# Side-chain recognition between a minibinder and a STAS domain-containing protein

The target is a STAS domain-containing protein from Hymenobacter.

Target sequence: MTTVFHELLPDSYLIILAPGSDEHSEAALAHRLRCAERSGKPEVWVDCSMLEELSNEAARLLWDSHYQLQEQFARLVLVHVAEPVKKVLLAQHLGPTPRIVPTLLDAARQAPATLRAEARARLLVHH

Starting minibinder sequence: KAAAKKRRREIIRILMRFFKDSRGAKELVRYFARHPKKYNKAKDTLSFLFLVRIRRRGDDDDDDDAFARFERLLR

All structures and binding outcomes here are computed predictions, not laboratory measurements.

## The target's H6 and E7, and the patch around W45

The G24R variant is predicted to bind more strongly than the starting design. Glycine, in the binder's second helix, only grazes target F5 and H6. Arginine lies against H6, hydrogen-bonds to its backbone and forms a salt bridge with target E7, so its length and positive charge appear to suit this strand. Binder K41 also gains a backbone hydrogen bond with target S49. G24R is carried forward.

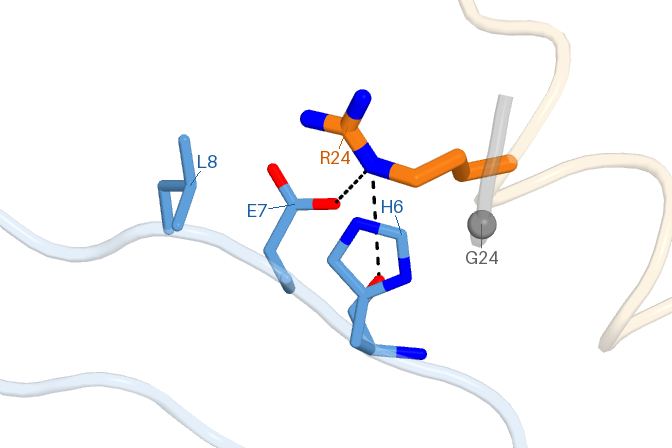
G24R beside target H6, E7 and L8, with the old side chain in gray, the new one in orange and target residues in blue. The close-ups each come from a single predicted structure, whose polar contacts are dashed; the description keeps to bonds found in a majority of the models.

In the F48M/F67L variant, the predicted interaction is weaker than in the best design so far. Binder F48, in the third helix, rests on a hydrophobic patch formed by target L9, W45, L104 and L105. Methionine keeps only L104, and the binder shifts. Position 67, in the binder's fourth helix, makes no lasting target contact with either side chain, so losing the ring at 48 is the likelier cause. Neither change is kept.

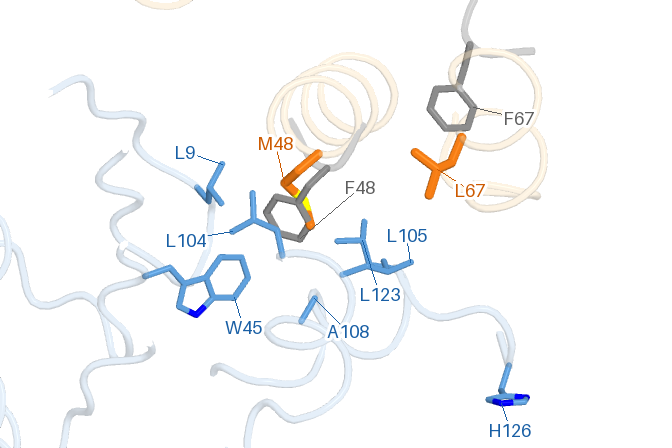
F48M/F67L, with target residues including L9, W45, L104 and L105.

Swapped into the best design so far, R24Y is expected to impair binding severely. The binder can no longer be placed reliably on the target. Tyrosine is rigid and uncharged, and probably cannot replace arginine's pairing with target E7 and the H6 backbone. R24 stays.

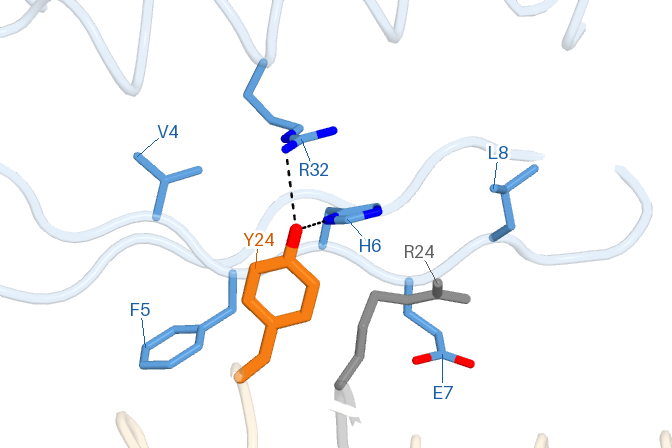
R24Y, with target V4 through L8 and R32.

## The surface around target F5

The L28W variant should bind about as well as the best design so far, according to the prediction. Leucine, in the binder's second helix, touches target F5 and I16, and tryptophan extends to M50 as well. The binder shifts, bringing its Y31 to target T3 and its H35 to target G20, while its K41 loses the backbone bond with target S49 and its T45 leaves target L104. Gains and losses seem to cancel, and leucine is retained.

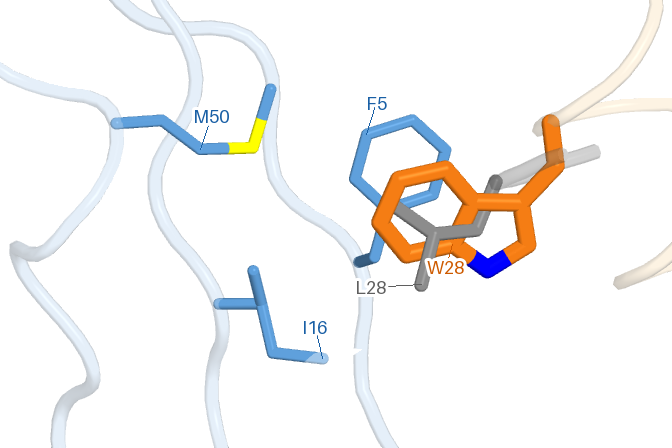
L28W, with target F5, I16 and M50.

In the Y31I/K38W variant, the modelled interaction is weakened. Binder Y31, in the second helix, covers target F5, A18 and M50 and hydrogen-bonds to the P19 backbone. Isoleucine, lacking both ring and hydroxyl, touches only target T3 and M50. In the third helix, binder K38 lies against target P19 and M50, whereas tryptophan finds no stable partner. The binder also shifts. Either change could be responsible, and both are dropped.

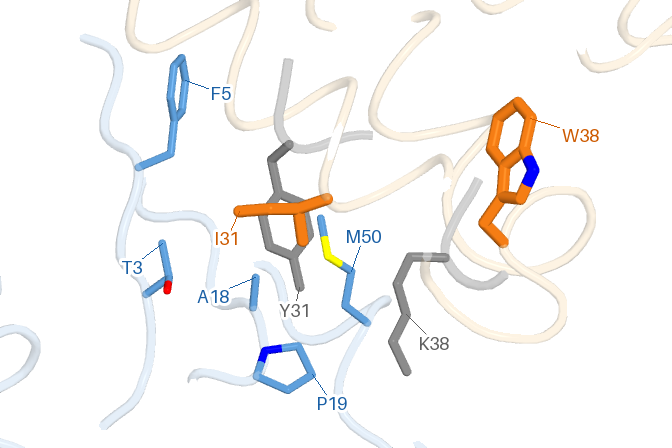
Y31I/K38W, with target T3, F5, A18, P19 and M50.

Introduced together, L28Q/R56N is predicted to impair binding greatly, and no dependable bound arrangement emerges. Glutamine puts a polar amide where binder L28 meets the nonpolar F5 and I16 of the target. Asparagine may be too short for the hydrogen bond that binder R56, in the third helix, makes to the backbone of target L8. The effects cannot be separated, and neither change is kept.

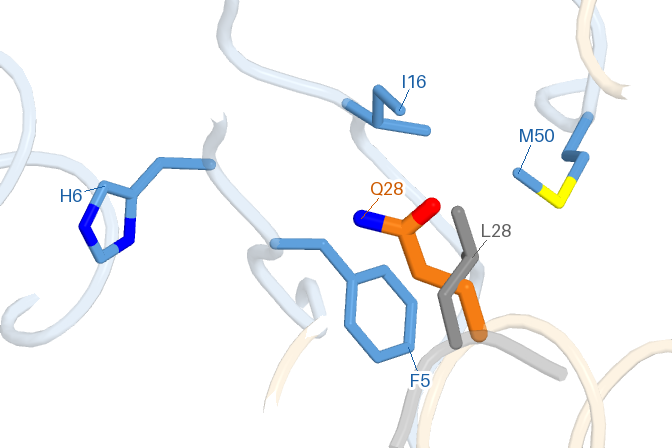
L28Q, with target F5, H6, I16 and M50.

The E27R/D60S variant is expected to bind more strongly than the best design so far. Glutamate 27, in the binder's second helix, merely brushes target F5. Arginine lies on that ring and hydrogen-bonds to the backbone of target V4, acting as a donor where a carboxylate cannot. Binder L51 also gains contact with target R122. Binder loop position 60 has no persistent target contact before or after, which points toward E27R, although this variant does not isolate it. Both changes are carried forward.

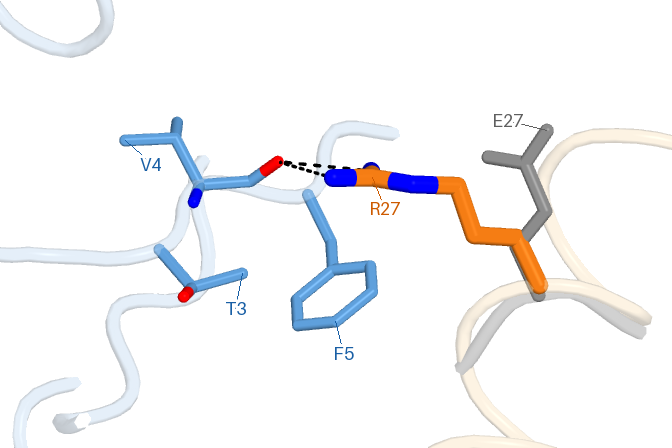
E27R, with target T3, V4 and F5.

## The target's acidic side chains: D47, E52 and E7

In the T45Q variant, the computed interaction is much weaker, with no reliable placement of the binder. T45, in the binder's third helix, touches target I16 and L104 while hydrogen-bonding to D47. Threonine offers a methyl and a hydroxyl in little space, and glutamine is plausibly too long for this mixed site. T45 stays.

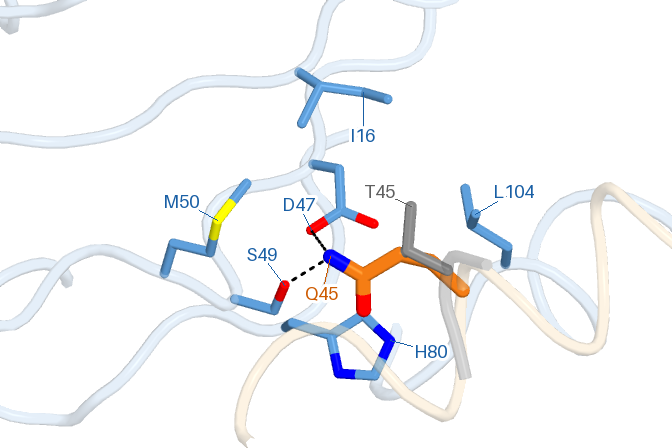
T45Q, with target residues including I16, D47, S49 and L104.

Placed in the best design so far, L28F/K41W sharply reduces predicted binding and leaves the complex uncertain. Binder L28 touches target F5, and binder K41, in the third helix, forms a salt bridge with target E52 that tryptophan cannot make. Since position 28 tolerates the larger tryptophan, K41W is the more likely culprit, though phenylalanine is not cleared. Both changes are discarded.

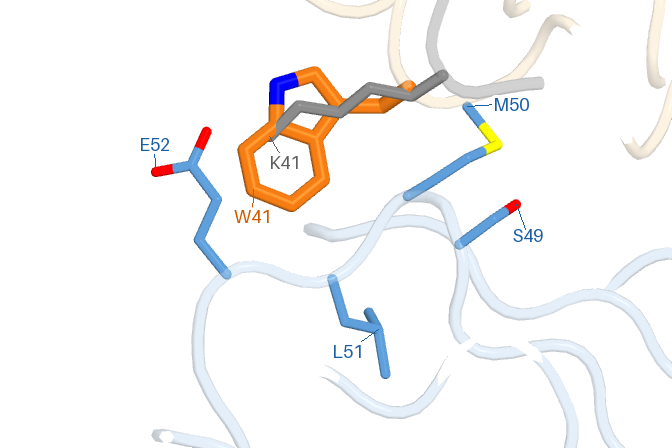
K41W, with target S49, M50, L51 and E52.

The R24N/L49V variant is predicted to bind far more weakly than the best design so far. Asparagine at binder position 24 still touches and hydrogen-bonds to target H6, but the salt bridge to E7 is gone. Binder L49, in the third helix, leans on that same glutamate, while the shorter valine only skims target E7 and L14. Binder Y31 also loses target M50. Both changes loosen the hold on E7, which may explain the size of the loss, and neither is kept.

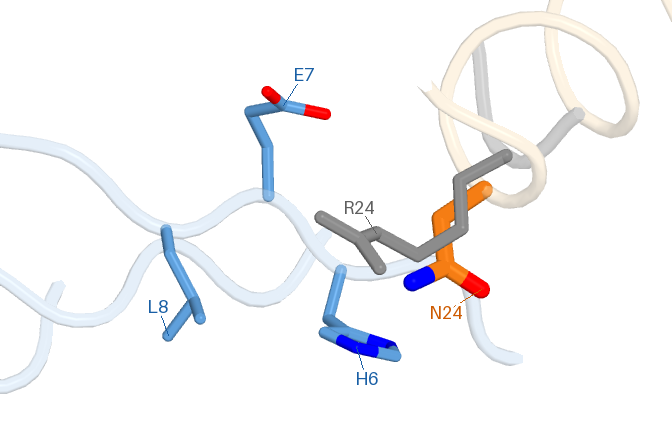
R24N, with target H6, E7 and L8.

In the K41P variant, the interaction is expected to be greatly weakened, and the binder finds no trustworthy position. Proline removes the charge that pairs with target E52, and it lacks the backbone amide hydrogen used in helical bonding. The lost salt bridge, a distorted third helix or both could be at work. The binder keeps K41.

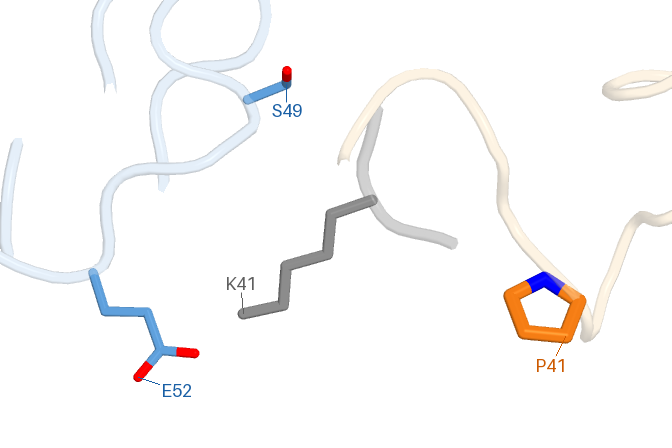
K41P laid onto the earlier design's pose, with target S49 and E52.

## Around target L9 and V4

Swapped into the best design so far, V52N boosts predicted binding. Both valine and asparagine, in the binder's third helix, touch target L9. Elsewhere, binder F48 loses target L105 and binder L51 loses target R122. The contacts do not explain the improvement. V52N is carried forward.

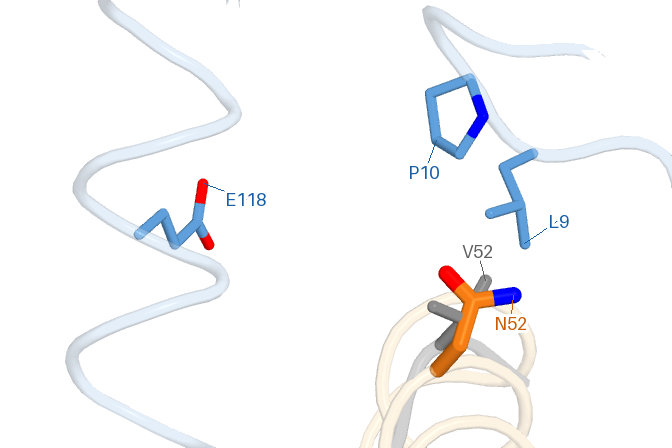
V52N, with target L9, P10 and E118.

The R27E variant is expected to bind more weakly than the best design so far. Restoring the binder's original glutamate removes the hydrogen bond to the target V4 backbone and leaves only a glancing contact with F5. Because binder S60 remains in place, this reversal shows that arginine contributes in its own right. R27 stays.

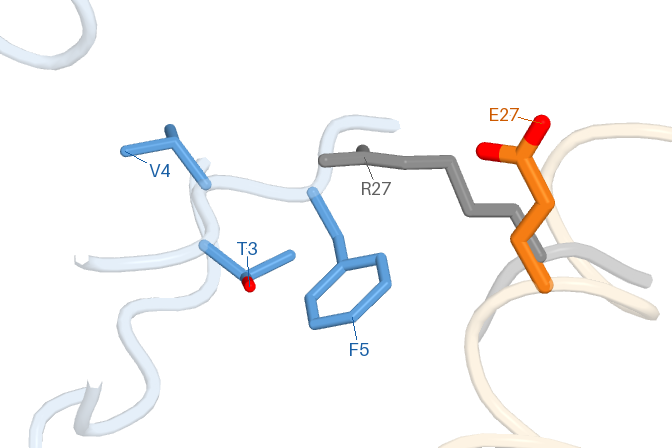
R27E, with target T3, V4 and F5.

## Nonpolar surfaces at target M50, F5 and W45

In the K38E variant, the predicted interaction is strengthened. In the best design so far, binder K38 touches only target P19, whereas glutamate reaches both P19 and M50. Binder K41 settles against target M50 and E52, binder F48 regains target L105, and binder N52 leaves target L9. The glutamate forms no salt bridge with the target. One possibility is that a negative charge about a helical turn from K41 helps to position that lysine. K38E is carried forward.

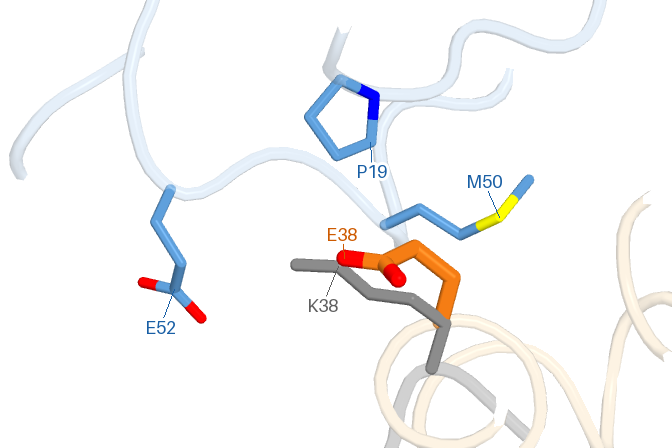
K38E, with target P19, M50 and E52.

Introduced together, L28K/K41P is computed to impair binding severely, giving no credible bound structure. Lysine brings a charge to the binder's nonpolar contact with target F5, and proline removes the side chain that engages target M50 and E52. K41P is already very damaging alone, so little can be concluded about L28K. Neither change is kept.

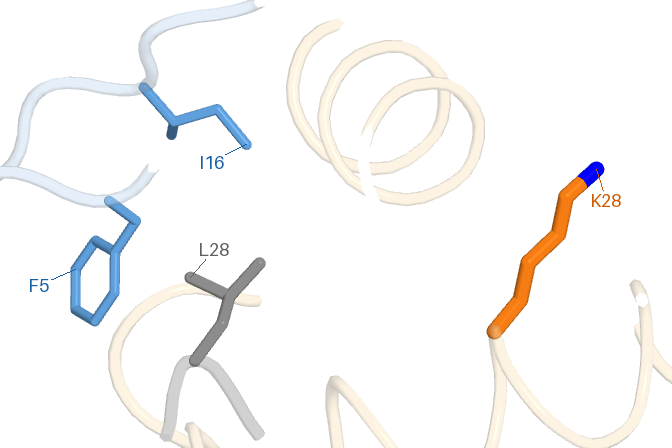
L28K, with the variant laid onto the earlier design's pose beside target F5 and I16.

The F48A variant is predicted to bind far more weakly than the best design so far. The binder's phenylalanine spans target L9, W45, L104 and L105, while alanine reaches only L104. Binder T45 loses its hydrogen bond to target S49. New contacts, of T45 with target D47 and of binder N52 with target L9, evidently do not compensate. As with methionine, the likely problem is a hydrophobic patch left largely uncovered. F48 stays.

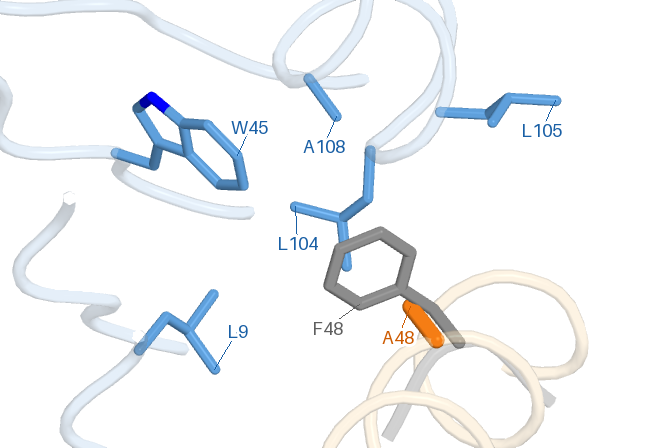
F48A, with target L9, W45, L104, L105 and A108.

## The whole interface

The best design overall carries G24R/E27R/K38E/V52N/D60S. It is predicted to bind far better than the starting design, and its interface is modelled with confidence.

Final sequence: KAAAKKRRREIIRILMRFFKDSRRAKRLVRYFARHPKEYNKAKDTLSFLFLNRIRRRGDSDDDDDAFARFERLLR

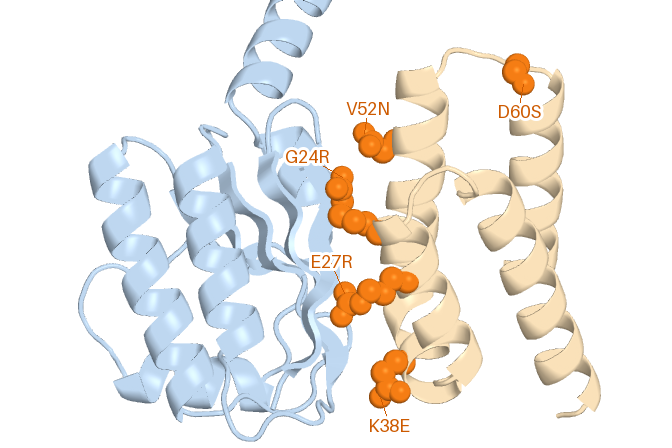
The final complex, with the target in pale blue, the binder in pale orange and side chains that differ from the start as orange spheres.

On the binder's second helix, the predictions favor long, positive hydrogen-bond donors: R24 for target H6 and E7, and R27 for target F5 and the V4 backbone. Leucine suffices at binder position 28, where tryptophan brings no net gain. Binder Y31 covers target F5 and A18 and bonds to the P19 backbone, while binder F32 and A42, neither of them varied, meet target M50.

On the third helix, they favor a broad aromatic ring at 48 for the patch around target W45, a compact threonine at 45 for target D47 and S49, and lysine at 41 for target E52. Binder R56 adds a hydrogen bond to the target L8 backbone. Glutamate at 38 and asparagine at 52 are also preferred, for less evident reasons, while serine at loop position 60 has no demonstrated benefit of its own.

The predictions argue against tyrosine at binder position 24, glutamate at 27, proline at 41, the longer glutamine at 45 and a small side chain at 48. Evidence from paired changes is less certain, but it also advises against asparagine at 24, polar residues at 28, losing the tyrosine at 31, tryptophan at 38 or 41, and shorter side chains at 49 or 56.